# Fitting a minibinder to a bacterial haloacid dehalogenase

The target is a bacterial haloacid dehalogenase: MDKIDPAALAFDIDGVVADAMKLFLDIARNKHGVSGIAKEDITSYMLEDCLDMSSDVILDVIKDIIDGTYKEVLQPIEGAVESLRRIRALGAPLLFVTARPRKPPVEQWLRTNLGIGNGDMHIEATGSFEAKIDVLAQHGRNWFVEDRLETCFLLADAGINPVLFRQPWNRRPHPFKEVGSWEELLPCIMGI

The starting design is a 63-residue minibinder: QIKISKKNKKFLIKLEKLAIEILKKIAEDGDDGDEDTEKLKKALKDIIEFLFDFMFKFLFPNN

This is the structural model for those sequences.
């Protein structure tokens, strides 16, 4: 099994480095008093009613996340910070590519949590899943750690090697390399 | 083809309004050069897709 060149590797943020799902649930609970409303037993009649109530809360929480106006703590995915510091120590700058449409809040979060110096880390907020392809090519990165299967297929079609980061929303058949944690990812990287 | 109820139309309007608000904040983030209509339409479409996908992750966390 060939190991991944860390100089050719880049990372998604949400669901790979940042536990945005936990943050979403914390905001929904703390700001909107929501627990148990997101149950999946939806009938077709109740779907429209539940969606309206749920969609207002969902959109407000997403807005707070994108704007960075939440009071809750966005926590790193377990092992992400330590692992990323080890990968950076191999010499190449880290590259983060996110489909989030706004860069400043996620950049602030990354710099605060990683504590990695200026010039050692690059962040691209593309606002577009497809735009990740051009950004990765531009930076000479042909391995990408991603939690969204649809994006993994787009990347693969463009000749970029996805590594699926296992999450509850991506449990469908797929042909890609898959890791369930940063502990599983590190042994795949050359020089670790 | 997706059936669009009155409540689904109201949701799509709210989604579009949020996407427009985000697009305005992107301009405030320090890139406020003149953009032509086609670039703005594409950016709006991409933001709407991102919001919809982000929502899907939280609506169906266990399949």
């Amino acid at each position: 099994m060939d190991k991944i060149d860390p100089a050719a590797l880049a990372f998604d943020i949400d669901g790979v480095v940042a536990d945005a799902m936990k943050l979403f649930l914390d905001i929904a609970r703390n700001k909107h008093g929501v627990s148990g409303i997101a149950k999946e037993d939806i009938t077709s009649y109740m779907l429209e009613d539940c969606l309206d109530m749920s969609s207002d809360v969902i959109l407000d929480v997403i807005k707070d996340i994108i704007d960075g106006t939440y009071k809750e703590v966005l926590q790193p995915i377990e092992g992400a910070v330590e692992s990323l510091r080890r990968i950076r120590a191999l010499g190449a700058p880290l590259l983060f590519v996110t489909a989030r449409p706004r860069k400043p809040p996620v950049e602030q979060w990354l710099r605060t949590n990683l504590g990695i110096g200026n010039g050692d880390m690059h962040i691209e907020a593309t606002g577009s899943f497809e735009a990740k392809i051009d950004v990765l090519a531009q930076h000479g990165r042909n391995w990408f750690v991603e939690d969204r299967l649809e994006t993994c297929f787009l990347l693969a079609d463009a000749g970029i090697n996805p590594v699926l980061f296992r999450q509850p929303w991506n449990r469908r058949p797929h042909p890609f390399k898959e890791v369930g944690s940063w502990e599983e990812l590190l042994p795949c990287i050359m020089g670790i | 083809q997706i059936k669009i109820s009155k409540k689904n139309k109201k949701f799509l309007i709210k989604l579009e309004k949020l996407a427009i608000e985000i697009l305005k904040k992107i301009a405030e983030d320090g890139d406020d050069g003149d953009e032509d209509t086609e670039k703005l339409k594409k950016a709006l479409k991409d933001i709407i897709e991102f919001l919809f996908d982000f929502m899907f992750k939280f609506l169906f966390p266990n399949n």

Two binder helices lie against the target. The first rests F11, L18 and I22 along the target's S55 to I66 stretch. The second sets F50 among the target's I66, P101 and F129, and F54 against its I62 and I65.

Every structure and effect here comes from computational prediction rather than measurement. Each step makes replacements in the current lead, initially the starting design, and is compared with it.

## Helix faces and chain ends

Problem: What do D to N at position 29 and F to V at position 54 do?

Solution: They are expected to hurt greatly, and no reliable binding arrangement emerges. D29 forms a salt bridge with the target's R102, which neutral asparagine cannot do. Valine probably underfills the greasy space F54 occupies.

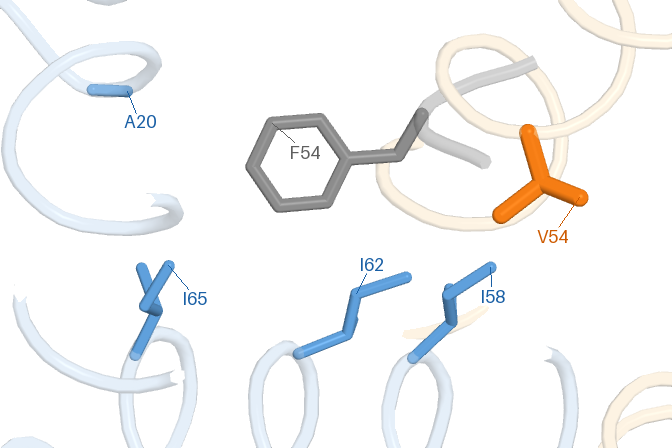
F to V at position 54, overlaid on the lead's pose near target A20, I58, I62 and I65, with the old side chain gray, the new orange and the target's residues blue. Each close-up shows one of several predicted models, with close polar atoms joined by dashes; the text counts only contacts that most of the models share.

Problem: How about F to I at position 11 with L to P at position 59?

Solution: This step is expected to hurt badly, leaving the placement uncertain. F11 rests on the target's S55 and L59, and the binder's L59 on target I58. Isoleucine offers less surface, and proline may disrupt the second helix.

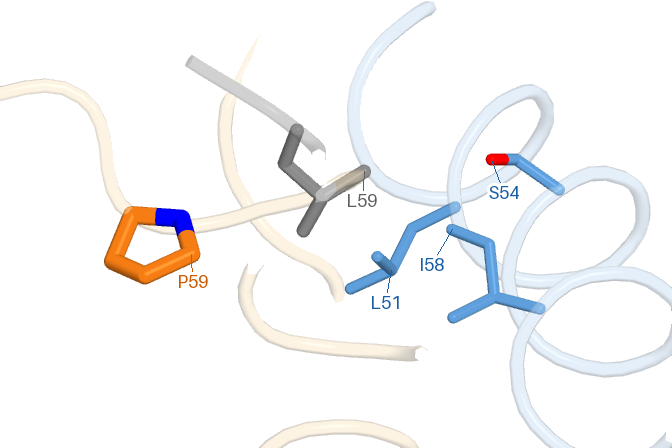
L to P at position 59, overlaid near target L51, S54 and I58.

Problem: What follows from I to F at position 4 and P to Y at position 61?

Solution: The pair is expected to help and becomes the current lead. Position 4 has no lasting target contact either way. P61 touches only the target's M21, while Y61 also reaches its L25 and W169. That broader packing plausibly outweighs a lost contact between binder L59 and target I58.

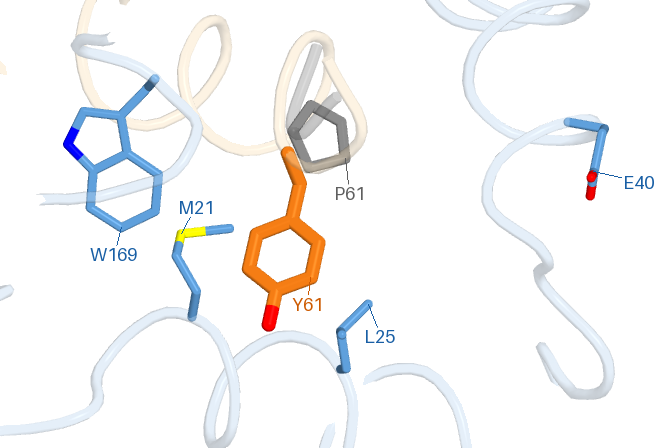
P to Y at position 61, beside target M21, L25 and W169.

Problem: What about L to P at position 51 and N to D at position 63?

Solution: These are expected to hurt severely, with no dependable complex predicted. L51 only grazes the target's I62 and I66, and N63 has no stable contact. Proline mid-helix removes a backbone hydrogen bond, so the trouble may lie in the fold.

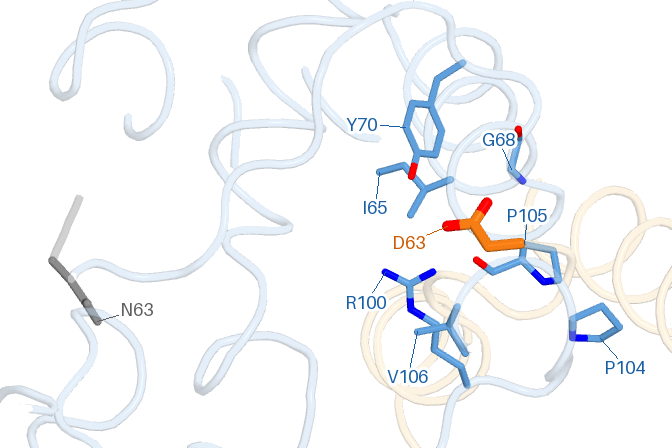
N to D at position 63, overlaid near target I65, Y70 and R100.

Problem: How does the design fare with E to D at position 49 and F to E at position 60?

Solution: The step is expected to help, and both replacements carry forward. Shorter D49 gives up a salt bridge to the target's R148 and most contact with its F129. However, where F60 merely brushes target P168, E60 pairs with target K39 and lies against W169, suggesting this edge suits an acid.

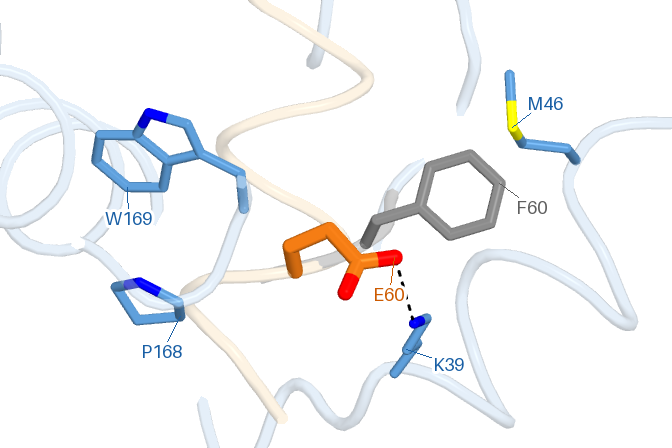
F to E at position 60, beside target K39, P168 and W169.

Problem: What happens with F to Y at position 54 and N to Y at position 62?

Solution: Together they are expected to hurt greatly. F54 touches the target's A20, M21, F24, I62 and I65, but Y54 keeps only I62, perhaps because its hydroxyl suits this nonpolar pocket poorly. Position 62 trades a hydrogen bond to the target's I37 backbone for contact with its L25.

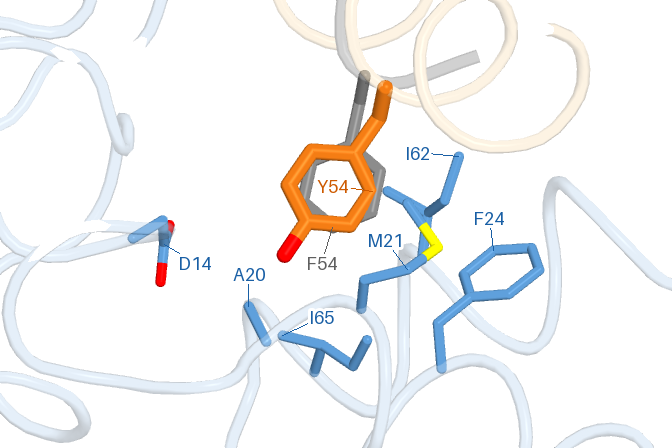
F to Y at position 54, beside target A20, M21, F24, I62 and I65.

## Along the first helix

Problem: Consider K to W at position 25 with I to F at position 47: what results?

Solution: The combination is expected to hurt badly, and the binder finds no convincing position. Tryptophan removes K25's salt bridge to the target's D67, while I47 already sits against target P101. Either ring might crowd the interface.

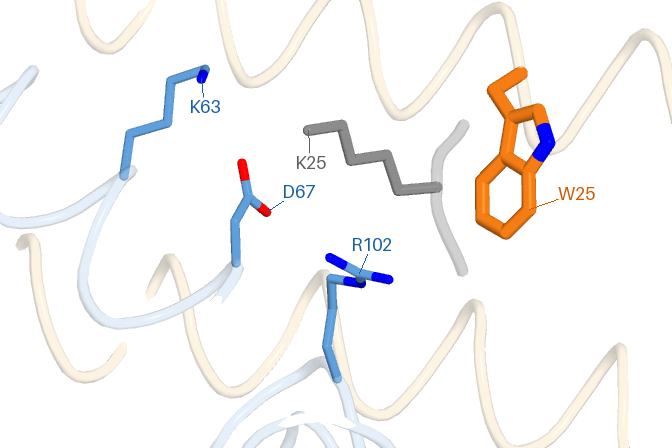
K to W at position 25, overlaid near target K63, D67 and R102.

Problem: What comes of L to D at position 15 and L to F at position 18?

Solution: They are expected to hurt severely, leaving no trustworthy arrangement. L15 skims the target's L59, and L18 lies against its L59 and K63. Aspartate may bury a charge there, and phenylalanine may be too bulky.

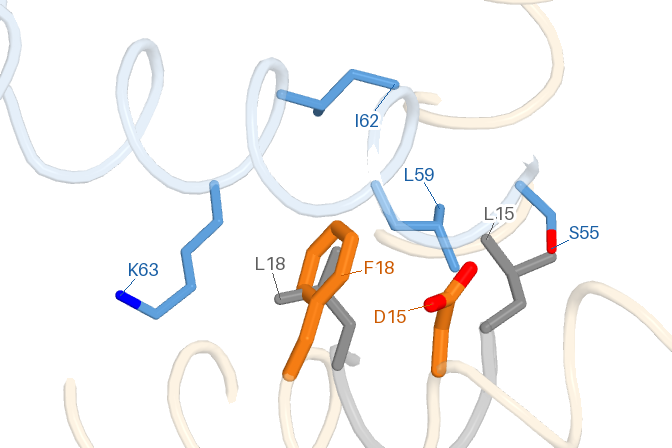
L to F at position 18 and L to D at position 15, overlaid near target L59, I62 and K63.

## Along the second helix and beyond

Problem: How do K to H at position 42 and K to E at position 57 fare?

Solution: This pair is expected to hurt greatly, with the placement unresolved. K42 and K57 form salt bridges with the target's E130 and D147, respectively. Histidine is mostly neutral, and glutamate would probably repel D147.

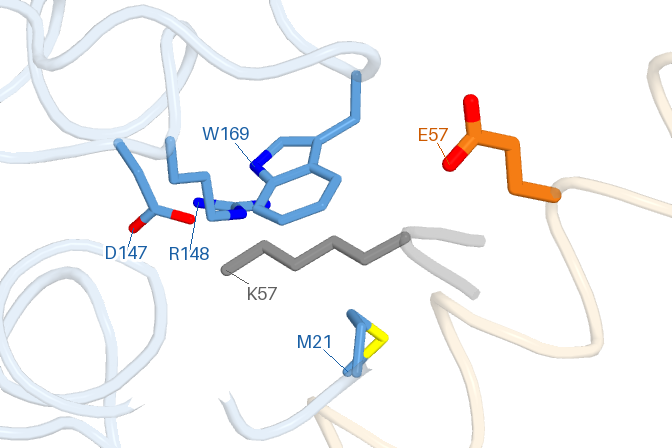
K to E at position 57, overlaid near target M21, D147 and W169.

Problem: What do K to N at position 3 and N to L at position 62 bring?

Solution: They are expected to hurt badly, and no firm binding geometry appears. K3 has no lasting target contact, so suspicion falls on L62, whose side chain cannot make N62's hydrogen bond to the target's I37 backbone.

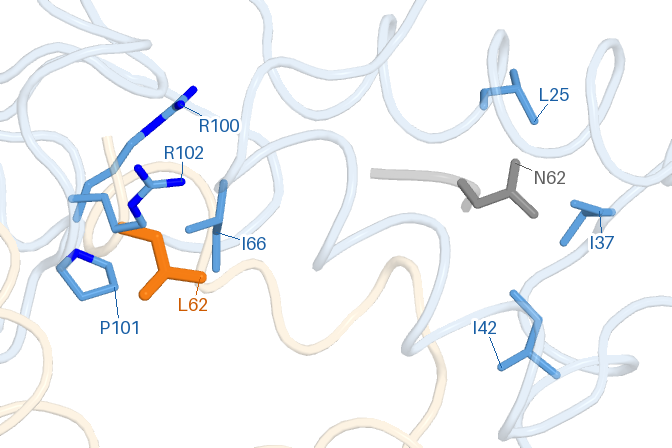
N to L at position 62, overlaid with target L25, I37 and I42 among the residues drawn.

Problem: What about D to Y at position 46 and F to L at position 50?

Solution: These are expected to hurt severely, giving no reliable complex. D46 touches the target's S128, where tyrosine may be too large. F50 spans the target's I66, A99, R100, P101 and F129, a surface leucine probably cannot cover.

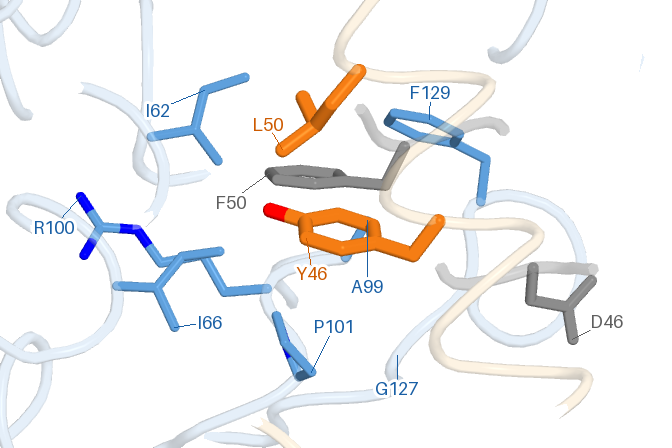
D to Y at position 46 and F to L at position 50, near target I66, P101 and F129.

Problem: What follows from I to V at position 26 and F to V at position 58?

Solution: Both join the current lead, as the pair is expected to help. V26 preserves contact with the target's P101. V58 keeps the target's M21 and F24 but lets go of its L25, I37 and I42. Losing contacts does not explain the gain, though relieved crowding might.

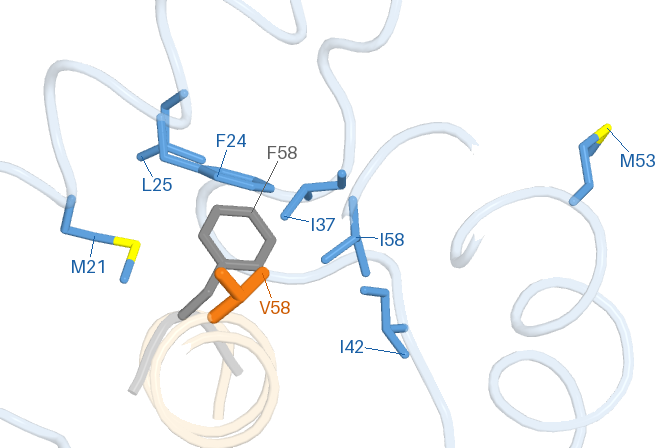
F to V at position 58, beside target M21, F24, L25, I37 and I42.

## Around the rim

Problem: What happens with K to N at position 7 and F to Y at position 56?

Solution: The step is expected to hurt greatly, leaving the binder's position in doubt. Asparagine cannot keep K7's salt bridge with the target's E48. F56 hardly meets target W169, so its contacts say little about the added hydroxyl.

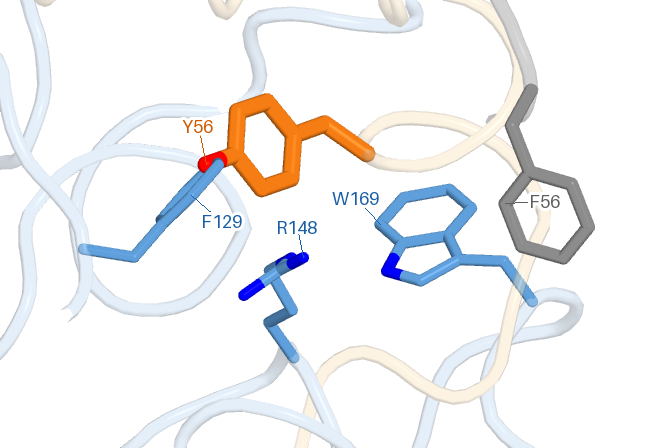
F to Y at position 56, overlaid near target F129, R148 and W169.

Problem: How about E to K at position 28 and D to G at position 34?

Solution: They are expected to make little difference, and the current lead stands. Neither position touches the target consistently, before or after, although new contacts appear elsewhere.

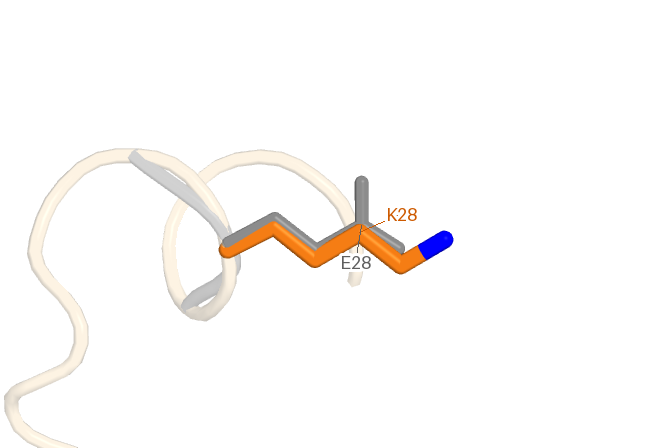
E to K at position 28, with no target residue close enough to draw.

Problem: What results from K to N at position 3 with K to A at position 25?

Solution: Little change is expected, and neither is kept. Position 3 still lacks stable contact. A25 touches the target's R102 and loses the bridge to D67, but also removes a positive charge near target K63 and R102, so the effects may cancel.

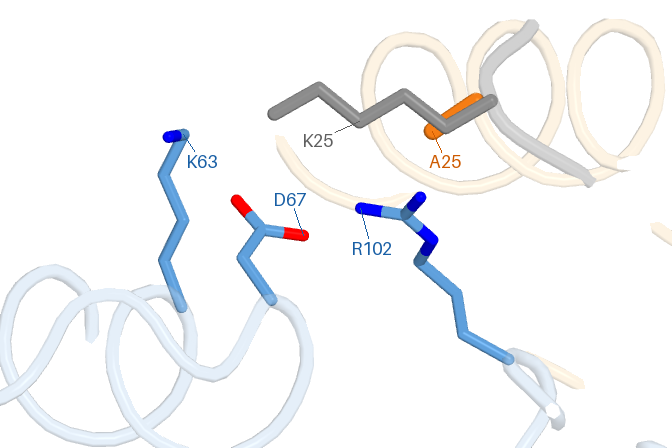
K to A at position 25, beside target K63, D67 and R102.

Problem: What do Q to E at position 1 and D to Q at position 46 do?

Solution: They are expected to hurt, and are set aside. Position 1 makes no lasting contact. Q46 still touches the target's S128 and removes a like charge near its E130, but binder F50 loses target F129. The longer side chain may shift that packing.

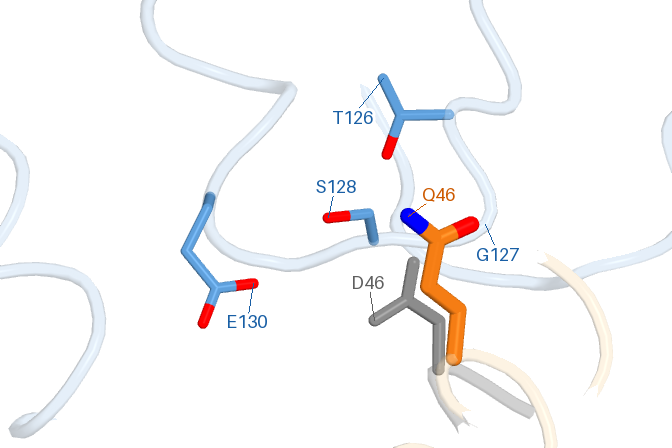
D to Q at position 46, beside target S128 and E130.

## What this target wants

The best design, predicted to bind far better than the start, carries F4, V26, D49, V58, E60 and Y61: QIKFSKKNKKFLIKLEKLAIEILKKVAEDGDDGDEDTEKLKKALKDIIDFLFDFMFKVLEYNN

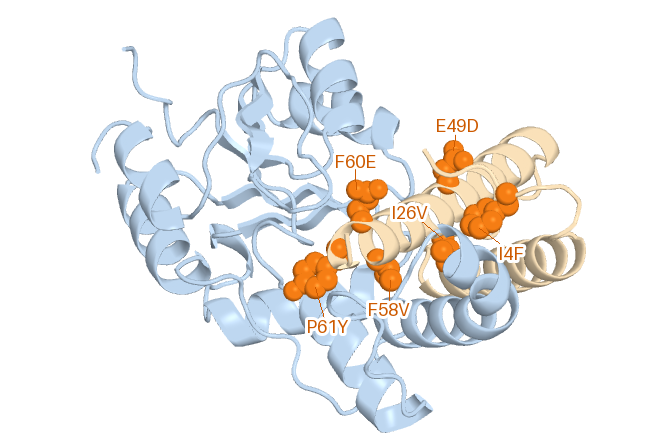
The final complex, with the target pale blue, the binder pale orange and changed side chains as orange spheres.

Because replacements come in pairs, individual roles remain inferences. The predictions favor a nonpolar center: binder F50 against target P101 and F129, F54 against target F24, I62 and I65, and F11 and L18 along target L59. Near target M21, they favor compact V58 and aromatic Y61, which also reaches W169.

Around that center, they favor complementary charges, with binder K7, K14, D29, D53 and K57 facing target E48, D56, R102, R148 and D147, respectively. Binder D46, E60 and N62 are also preferred, while K25 can give way to alanine.

The predictions argue against prolines at binder positions 51 and 59, charge at 15, reversed charge at 57, extra bulk at 18, 46 or 47, and shrinking either central phenylalanine or adding a hydroxyl at 54.